Antibody mutations against methenyltetrahydrofolate cyclohydrolase

The surface covered by this antibody Fv is mostly helical, a mix of charged, polar and hydrophobic side chains on a methenyltetrahydrofolate cyclohydrolase from the Bacteroidota/Chlorobiota group. Every structure and binding verdict here comes from computation, not experiment.

Target: MLTEQTLNSFLDELASSSPAPGGGSVAALSGALGAALTAMVCNLTIGKKKYAEVEGEMRDILEKAEDLRSHFTVLIDKDTEAFNKVMEAYSLPKETEQQKALRSVAIQGTMKEAALVPLEVMKHVIDALALASIVAEKGNASSASDAGVSAIMLHAACESAALNVSINLASISDKNFVSWKDEEVTSLLKTSKARAEGIVAIVRKKIGGM

Starting antibody: VH: EVQLQQSGPVLVKPGASVKISCKASGYTFTSYSMHWVRQSNGKSLEWIGRIITKDGTTSYKHNFKDKASLTVDKSSSTAYMELHSLTSEDSAVYYCARFNGDYWGQGTTLTVSS VL: QAVVTQESALTTSPGETVTLTCRSSTGIGRTLNDVNWVQEKPDHLFTGLIAGTNIRNPGVPARFSGSLIGDKAALTITGAQTEDEAIYFCALENEYTVVFGGGTKLTVL

Here is the predicted structure of the unmutated complex.
Amino acid sequence: MLTEQTLNSFLDELASSSPAPGGGSVAALSGALGAALTAMVCNLTIGKKKYAEVEGEMRDILEKAEDLRSHFTVLIDKDTEAFNKVMEAYSLPKETEQQKALRSVAIQGTMKEAALVPLEVMKHVIDALALASIVAEKGNASSASDAGVSAIMLHAACESAALNVSINLASISDKNFVSWKDEEVTSLLKTSKARAEGIVAIVRKKIGGM
Amino acid sequence: EVQLQQSGPVLVKPGASVKISCKASGYTFTSYSMHWVRQSNGKSLEWIGRIITKDGTTSYKHNFKDKASLTVDKSSSTAYMELHSLTSEDSAVYYCARFNGDYWGQGTTLTVSS
Amino acid sequence: QAVVTQESALTTSPGETVTLTCRSSTGIGRTLNDVNWVQEKPDHLFTGLIAGTNIRNPGVPARFSGSLIGDKAALTITGAQTEDEAIYFCALENEYTVVFGGGTKLTVL
């Protein structure tokens, strides 16, 4: 499990000639970092007298941010697992026409599944940015920069995941599936960018007023 | 801002054909598919079909395959639906809707009357 | 062909939480379908609320949320407002087809 390695061990493997882990696992990791920072702001806000009026909301957001962090963390390994399933499909027998047909179906099916992993990262980023927006506005002002970094890391996850969806879609022959998912990627990127920019604007205003 | 502007109301006789337009603005037209939907008698929505604006690939609900023809003009960012062999049962309000239905046109009322 | 079923009508009050459901005869969790939610207000004003089962479209109020509950898709309005009185359609979408439900008329009194 990649998530059980030390940071240095993960980075060594990432920097190697190994085809995995790759950009998809990195995108999920960036999402997990963003969710963790949102959770951090919640934890630094809860139990403070100055923020008593928002404590209930911060506890709710903390629960949701931790759930998203867990989902992003699972996706770090799921990206590599999806790649391995594609490679297994390519290793299927191809000596008979029936074998070739079964192999072709398996390759295309696993490629569709592999494209859905980074797409799931993008969808979770949208939810995570909604939480980051609330903590940037209402959370502990001393942690405003952490809310800003959360938004930046989350949007980076969305952009990075989008590249990984697109590269997988290039290998899929089903034009309807490719078009359907490419449209979804385009829409998610626009939403992610708009939300992240809004959050950073809030954070810069708060920092400038300190 | 995203806008889908449809052509105006149409009154035709049975057996005629009609072409309804949907002009898109405020976004990159070729980035999103265009769907066509009808609503008869103020009731349920019925999906007619979809066109991938980038390459013109179409998909139709089976009962509309011979009824509707979807096309696009990329240079004018306009989607078209042509309806053939019209009967009074085709009288409805017809909508274009982008992508997964995030933005809708204002509707085009089609009346087929003898 | 999938048949998509919604409640025909629901009534709620301002400030209440209401949940609209959407069921498919072929099952929602058994296919690669997305569930989209669309609001129709008077004079044929259609607005997309939710896409991809749970993703709120830009500009849609935070009181609207989408989810899966068991074998149904759900649209939840937390703290309903009088302006939410409308007809709500769910649609099941995949790469080939879209199937609409019959719509739920929501009354807010």
């Amino acid at each position: 499990m990649l998530t059980e390695q030390t940071l240095n061990s993960f980075l060594d493997e990432l920097a190697s000639s190994s085809p995995a882990p790759g950009g998809g696992s990195v995108a999920a990791l960036s999402g997990a970092l963003g969710a963790a920072l949102t959770a951090m702001v919640c934890n630094l806000t809860i139990g403070k007298k100055k923020y008593a009026e928002v404590e209930g909301e911060m506890r709710d957001i903390l629960e949701k941010a931790e759930d998203l962090r867990s989902h992003f963390t699972v996706l770090i390994d799921k990206d590599t697992e999806a790649f391995n399933k594609v490679m297994e499909a390519y290793s299927l027998p191809k000596e008979t026409e029936q074998q070739k047909a079964l192999r072709s179906v398996a390759i295309q099916g696993t490629m569709k599944e592999a494209a859905l992993v980074p797409l799931e990262v993008m969808k979770h980023v949208i939810d995570a940015l909604a939480l980051a927006s609330i903590v940037a506005e209402k959370g502990n002002a001393s942690s405003a920069s952490d809310a800003g970094v959360s938004a930046i890391m989350l949007h980076a996850a969305c952009e990075s995941a989008a590249l990984n969806v697109s590269i997988n879609l290039a290998s899929i022959s089903d034009k309807n599936f490719v078009s359907w998912k490419d449209e979804e990627v385009t829409s998610l990127l626009k939403t992610s960018k708009a939300r992240a920019e809004g959050i950073v604007a809030i954070v810069r205003k708060k920092i400038g007023g300190m | 801002e995203v806008q889908l502007q449809q052509s105006g109301p149409v009154l035709v006789k049975p057996g005629a054909s009609v072409k309804i337009s949907c002009k898109a603005s405020g976004y990159t037209f070729t980035s999103y598919s265009m769907h066509w939907v009808r609503q008869s008698n103020g009731k349920s929505l019925e999906w007619i079909g979809r066109i991938i604006t980038k390459d013109g690939t179409t998909s139709y609900k089976h009962n509309f395959k011979d009824k509707a023809s979807l096309t696009v003009d990329k240079s004018s960012s306009t989607a078209y639906m042509e309806l053939h062999s019209l009967t009074s049962e085709d009288s409805a309000v017809y909508y274009c809707a982008r992508f997964n239905g995030d933005y809708w046109g204002q509707g085009t009322t089609l009346t087929v009357s003898s | 062909q999938a048949v998509v079923t919604q409640e025909s009508a629901l009534t709620t009050s301002p400030g209440e939480t209401v949940t609209l459901t959407c069921r498919s005869s072929t099952g929602i969790g058994r296919t690669l379908n997305d569930v989209n939610w669309v609001q129709e207000k008077p004079d044929h004003l259609f607005t997309g609320l939710i896409a991809g089962t749970n993703i709120r479209n830009p500009g849609v109020p935070a009181r609207f949320s989408g989810s899966l509950i068991g074998d149904k898709a759900a649209l939840t309005i937390t703290g309903a407002q009088t302006e939410d009185e409308a007809i709500y359609f769910c649609a099941l979408e995949n790469e080939y087809t879209v199937v609409f439900g019959g719509g739920t008329k929501l009354t807010v009194l």

Residues are numbered sequentially along each chain, without a standard antibody scheme. Each trial is compared with the template, the best design so far, and only a predicted improvement replaces it.

Trial 1. What follows from heavy-chain Tyr32Trp in CDR-H1 with light-chain Asp34Tyr in CDR-L1? Result: The pair is predicted to bind better and becomes the template. The larger tryptophan keeps target Ser187 and also reaches Glu183 and Thr186. Light-chain Tyr34 gives up a salt bridge to target Lys181, but hydrogen-bonds to Trp180 and rests against Glu184, whose charge the aspartate shared. Broader packing or less repulsion could account for the gain.

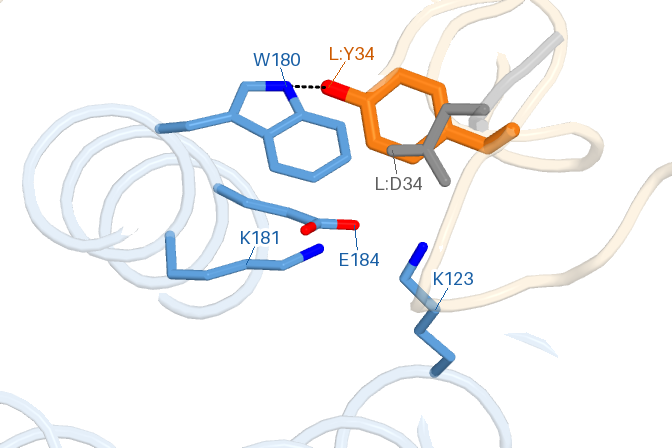
Light-chain Asp34Tyr near target Trp180, Lys181 and Glu184, with the old side chain gray, the new one orange and target residues blue. In every panel, a dashed line is a polar contact in that particular model; only those that persist from model to model count as bonds in the text.

Trial 2. How does heavy-chain Trp32Phe fare? Result: The modelled interaction gets stronger, and phenylalanine is carried forward. It lies against target Glu183, Thr186 and Ser187 just as tryptophan did. A compact ring may fit this helical face more comfortably, though the contacts do not explain the gain.

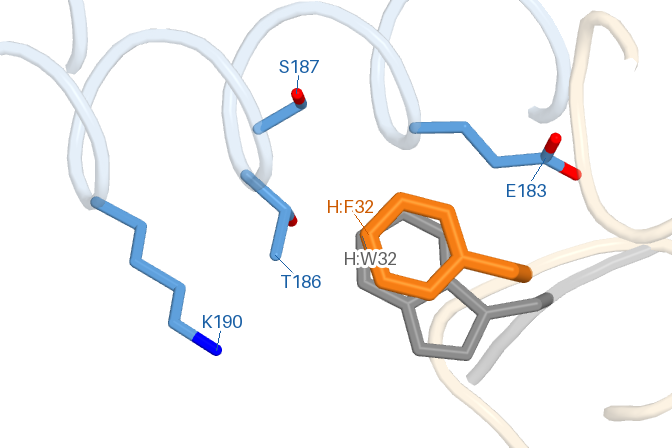
Heavy-chain Trp32Phe beside target Glu183, Thr186 and Ser187.

Trial 3. What does light-chain Asn54Arg do in CDR-L2? Result: Predicted binding is reduced, so the template stays. Asparagine only grazed target Asp127, whereas arginine forms salt bridges with Glu120 and Asp127. Light-chain Tyr34 gains hydrogen bonds, but light-chain Arg30 and Thr31 lose backbone bonds to target Lys123 and Lys181, and light-chain Leu32 leaves target Leu116. The new charge pairs may not repay this disturbance of CDR-L1.

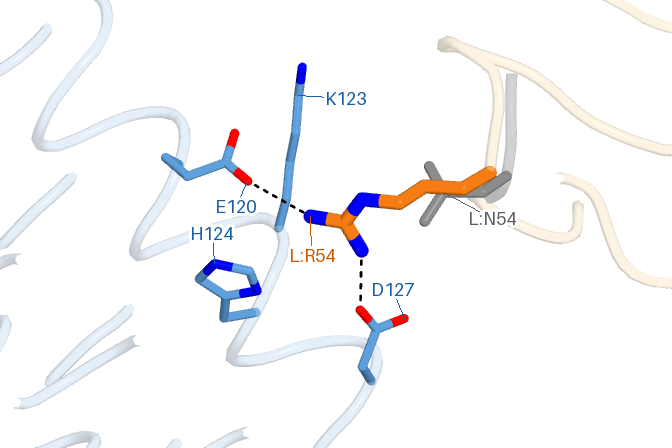
Light-chain Asn54Arg near target Glu120, Lys123 and Asp127.

Trial 4. What happens with heavy-chain Ile52Met, Lys54Arg and Phe99Ile plus light-chain Tyr96Asn? Result: The variant is predicted to bind far worse and is dropped. It cannot be placed reliably, so only the old contacts are informative. Heavy-chain Ile52 met target Ser179, and heavy-chain Lys54 skimmed target Asp182. Heavy-chain Phe99 covered target Glu183, Glu184 and Ser187, while light-chain Tyr96 engaged target Asp174 and Asn176. Removing both CDR3 rings is a plausible cause, but no mutation is isolated.

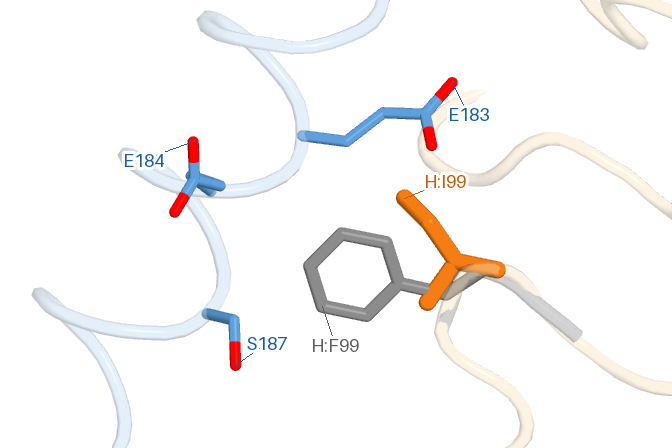
Heavy-chain Phe99Ile, laid onto the earlier pose, near target Glu183, Glu184 and Ser187.

Trial 5. Where does heavy-chain Ser31Tyr with light-chain Leu32Lys, Tyr34Asp and Ile55Thr lead? Result: The set comes out ahead in the prediction and forms the new template. Restored light-chain Asp34 regains its salt bridge to target Lys181 and lies against Trp180, although it again neighbors acidic Glu184. Light-chain Lys32 loses the packing with target Leu116, and light-chain Thr55 loosens the contact with target Lys123. Heavy-chain Tyr31 brushes target Glu183 and Thr186. The salt bridge may help, but the credit cannot be divided.

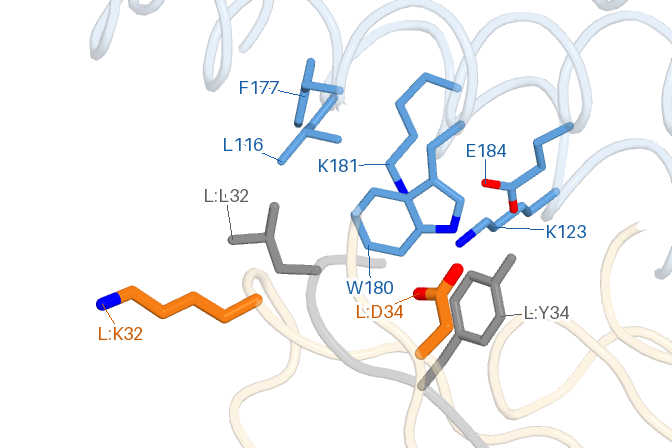
Light-chain Tyr34Asp and Leu32Lys near target Leu116, Trp180, Lys181 and Glu184.

Trial 6. What comes of heavy-chain Tyr31Glu, Phe32Ser and Ser59Arg with light-chain Tyr96Thr? Result: Predicted binding falls sharply, and the template stands. No trustworthy arrangement of the complex emerges. Heavy-chain Ser59 had no stable partner, but the set strips away the rings that met target Glu183, Thr186 and Ser187 and the tyrosine bonded to target Asp174. It also puts a glutamate near target Glu183. Lost packing and repulsion are both possible causes.

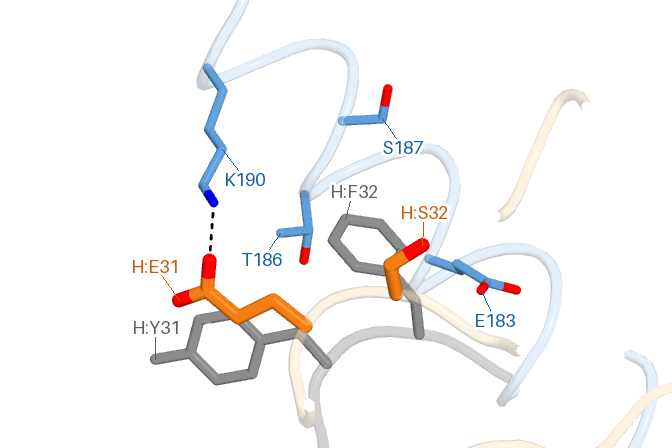
Heavy-chain Phe32Ser and Tyr31Glu beside target Glu183, Thr186 and Ser187.

Trial 7. How do heavy-chain Phe32Arg and light-chain Asn94Ser perform together? Result: They come out far behind in the prediction and are discarded. Arginine only skims target Glu183, Thr186 and Ser187, where the ring sat firmly, and serine loses asparagine's contact with target Trp180. Light-chain Asp34 also leaves target Trp180 and Lys181 to pair with Lys123. A flexible charged chain seems a poor substitute for a flat ring, though either mutation could contribute.

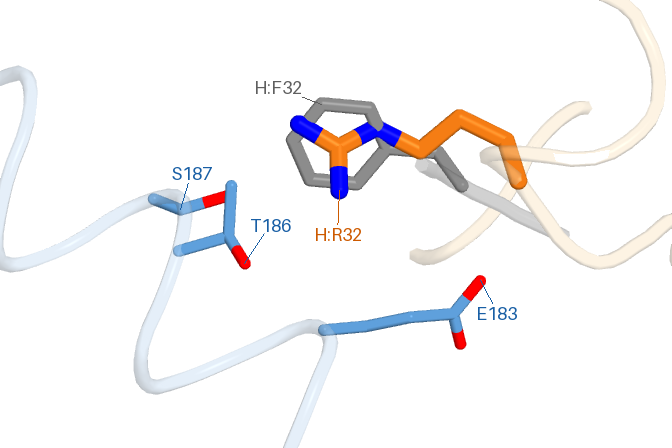
Heavy-chain Phe32Arg beside target Glu183, Thr186 and Ser187.

Trial 8. What is the effect of light-chain Lys32Leu alone? Result: Predicted binding is essentially unchanged, and lysine stays. Both side chains merely graze target Trp180, and leucine adds a faint touch on Leu116. With so little contact, exchanging a charge for a hydrophobic group apparently matters little.

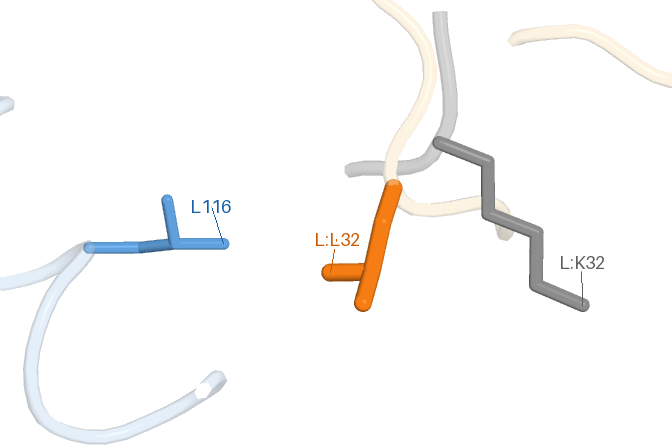
Light-chain Lys32Leu near target Leu116.

Trial 9. What about heavy-chain Ser33Arg and Ile52Leu with light-chain Arg56Ser and Tyr96Ser? Result: The variant is about level by the score and is not adopted. Heavy-chain Arg33 keeps the backbone hydrogen bond to target Glu183 and replaces serine's side-chain bond with a salt bridge. Heavy-chain Leu52 still meets target Ser179, and light-chain position 56 remains peripheral. Light-chain Ser96 bonds to target Asn176 instead of Asp174, while light-chain Glu93 loses its bond to target Trp180. Gains and losses may cancel, but the tyrosine is evidently replaceable in this combination.

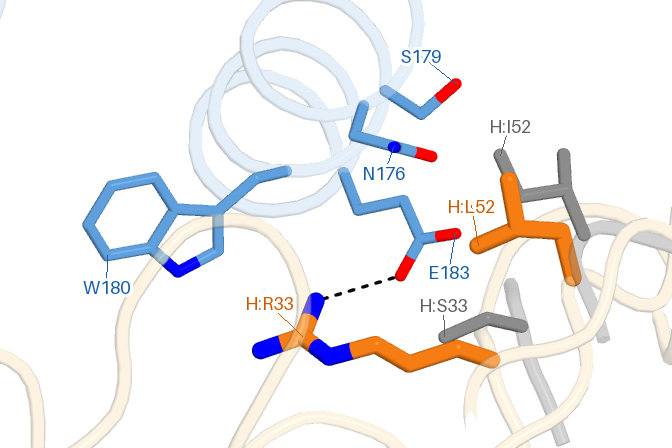
Heavy-chain Ser33Arg and Ile52Leu near target Ser179 and Glu183.

Trial 10. What does light-chain Glu95Pro do in CDR-L3? Result: The modelled interaction stays about the same, as does the template. Proline keeps the contacts with target Asn176, Phe177 and Trp180 and removes a negative charge near Asp174. Light-chain Gly52 gains a backbone hydrogen bond to target Lys123. However, heavy-chain Phe32 leaves target Thr186 and light-chain Asn94 leaves target Trp180, perhaps offsetting the benefits.

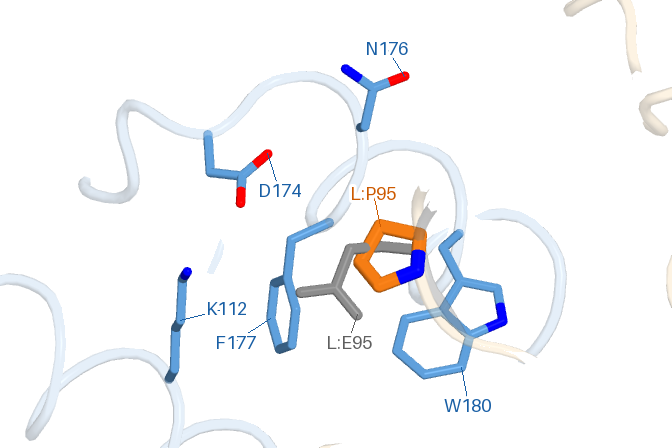
Light-chain Glu95Pro near target Asp174, Asn176, Phe177 and Trp180.

Trial 11. How do heavy-chain Phe32Arg and Ile52Ala fare with light-chain Asp34Leu and Arg56Gln? Result: This set is predicted to bind worse and is set aside. Heavy-chain Arg32 and Ala52 only brush target Glu183 and Ser179, respectively. Light-chain Leu34 meets target Glu184 but gives up Trp180 and the Lys181 salt bridge, and light-chain Gln56 finds no lasting partner. The antibody settles differently, bringing heavy-chain His35 and Trp47 against target Trp180. Several weakened anchors may share the blame.

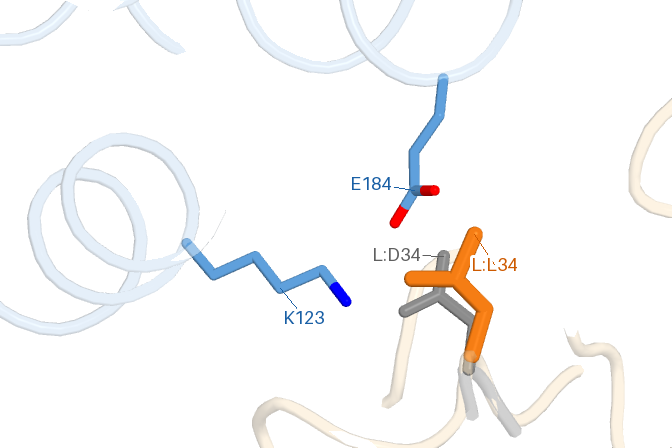
Light-chain Asp34Leu near target Lys123 and Glu184, with the old binder laid onto the new pose.

Trial 12. What happens when light-chain Lys32Leu, Asn33Gln, Thr53Asn and Glu95Pro are combined? Result: Predicted binding is improved, and all four enter the template. Leucine now nestles against target Lys112 and Phe177. Proline retains target Asn176, Phe177 and Trp180 without placing a charge beside Asp174, and light-chain Gly52 again bonds to target Lys123. Glutamine scarcely reaches target Trp180, and light-chain position 53 still has no regular partner. Leucine and proline were each neutral alone, so they may cooperate around target Phe177, or the other mutations may adjust the loops.

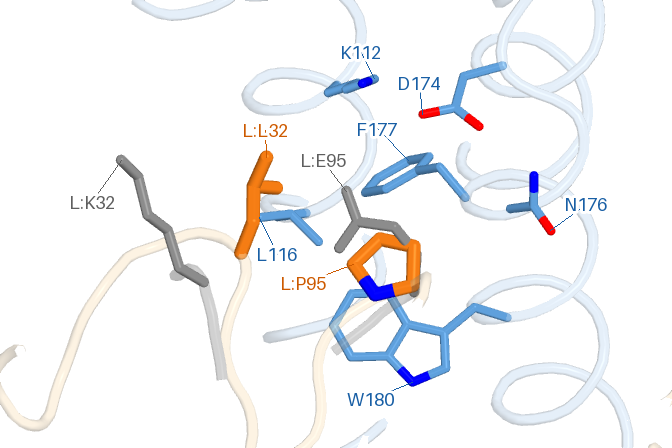
Light-chain Glu95Pro and Lys32Leu near target Lys112, Asp174, Phe177 and Trp180.

Trial 13. What results from heavy-chain Phe32Tyr with light-chain Pro95Glu? Result: The modelled interaction gets weaker, so neither is kept. Tyrosine preserves the ring's contacts with target Glu183 and Ser187. Glutamate keeps proline's partners and adds a salt bridge to target Lys112, but brings negative charge back beside Asp174. That repulsion or a more flexible loop could be costly, although the added hydroxyl cannot be excluded.

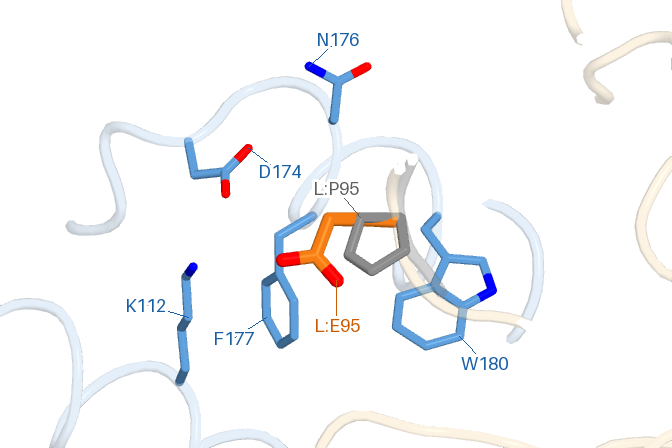
Light-chain Pro95Glu near target Lys112, Asp174 and Phe177.

Trial 14. How does light-chain Glu93Trp in CDR-L3 compare? Result: It is far inferior by the score and is rejected. Glutamate both lay against target Trp180 and hydrogen-bonded to it, whereas tryptophan hardly makes contact. Light-chain Leu32, Asp34 and Gly52 also lose their links to target Lys112, Lys181 and Lys123, respectively. The bulky ring probably disrupts the light chain's fit as well as removing a hydrogen-bond acceptor.

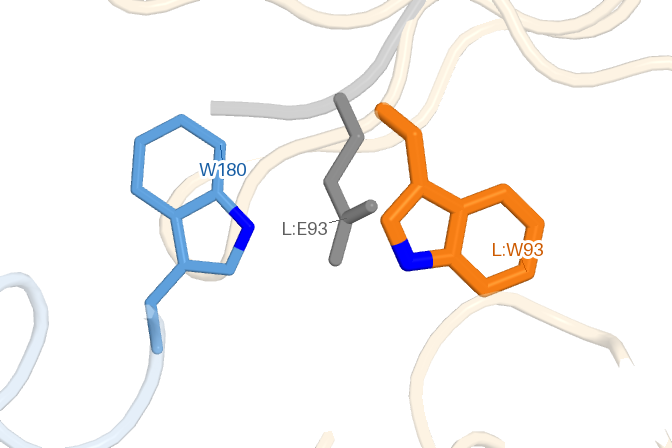
Light-chain Glu93Trp beside target Trp180.

Trial 15. What follows from heavy-chain Phe32Tyr with light-chain Asn54Gly? Result: Predicted binding holds about steady, and the template is retained. Tyrosine stays on target Glu183 and trades Ser187 for Thr186. Glycine gives up only a marginal contact with target Lys123. Tyrosine thus looks tolerable, which suggests, without proving, that losing proline caused the decline in trial 13.

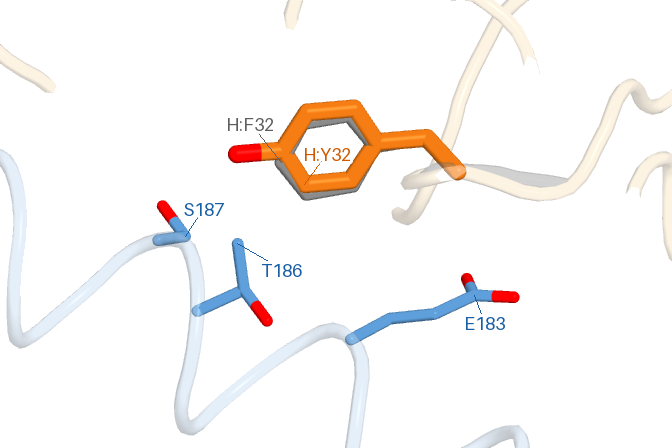
Heavy-chain Phe32Tyr beside target Glu183, Thr186 and Ser187.

Trial 16. What do heavy-chain Tyr31Arg and light-chain Gly52Tyr do together? Result: The pair is predicted to bind much worse and is not kept. Arginine maintains the contact with target Thr186. Light-chain Tyr52 reaches target Glu184 but loses glycine's backbone bond to Lys123. Heavy-chain Phe32 also leaves target Ser187, and light-chain Leu32 leaves target Lys112. Crowding from a ring in place of glycine is a likely, though unisolated, cause.

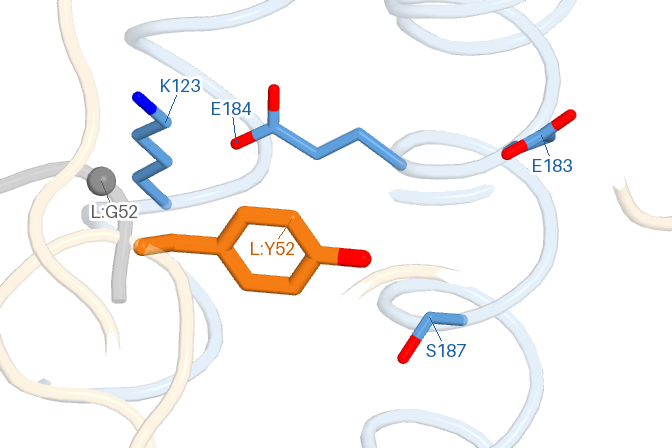
Light-chain Gly52Tyr near target Lys123 and Glu184.

The best design is the template from trial 12, predicted to bind far better than the start, with a confidently modelled interface. Its net mutations are heavy-chain Ser31Tyr and Tyr32Phe and light-chain Asn33Gln, Thr53Asn, Ile55Thr and Glu95Pro.

Final antibody: VH: EVQLQQSGPVLVKPGASVKISCKASGYTFTYFSMHWVRQSNGKSLEWIGRIITKDGTTSYKHNFKDKASLTVDKSSSTAYMELHSLTSEDSAVYYCARFNGDYWGQGTTLTVSS VL: QAVVTQESALTTSPGETVTLTCRSSTGIGRTLQDVNWVQEKPDHLFTGLIAGNNTRNPGVPARFSGSLIGDKAALTITGAQTEDEAIYFCALENPYTVVFGGGTKLTVL

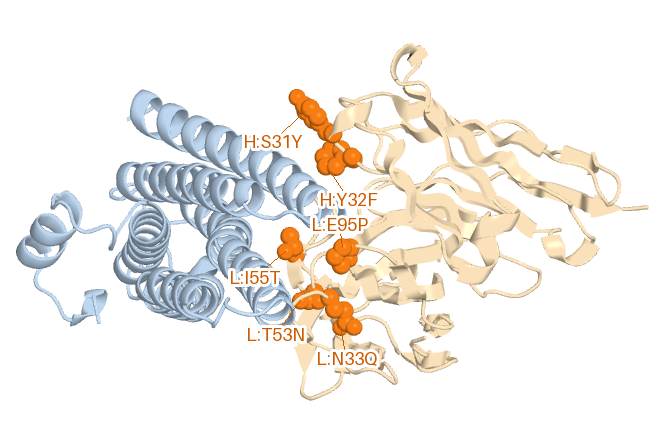
The whole final complex, with the target pale blue, the binder pale orange and side chains that differ from the start as orange spheres.

On this target, the predictions favor aromatic cover for Glu183, Glu184 and Ser187, supplied by heavy-chain Phe32 and Phe99, with heavy-chain Ser33 hydrogen-bonding to target Glu183. Target Trp180 and Lys181 suit small or medium acidic partners, light-chain Glu93 and Asp34. Around target Phe177, nonpolar light-chain Leu32 and Pro95 are favored as part of a combination. Heavy-chain Arg50 and light-chain Tyr96 supply hydrogen bonds to target Asn176 and Asp174, while light-chain Gly52 offers its backbone to target Lys123.

The predictions argue against tryptophan at light-chain 93 and arginine at light-chain 54. With less certainty, because other mutations came along, they discourage arginine or serine at heavy-chain 32, bulk at light-chain 52 and removing several interface rings at once. They favor preserving the fit of neighboring loops over adding salt bridges at its expense.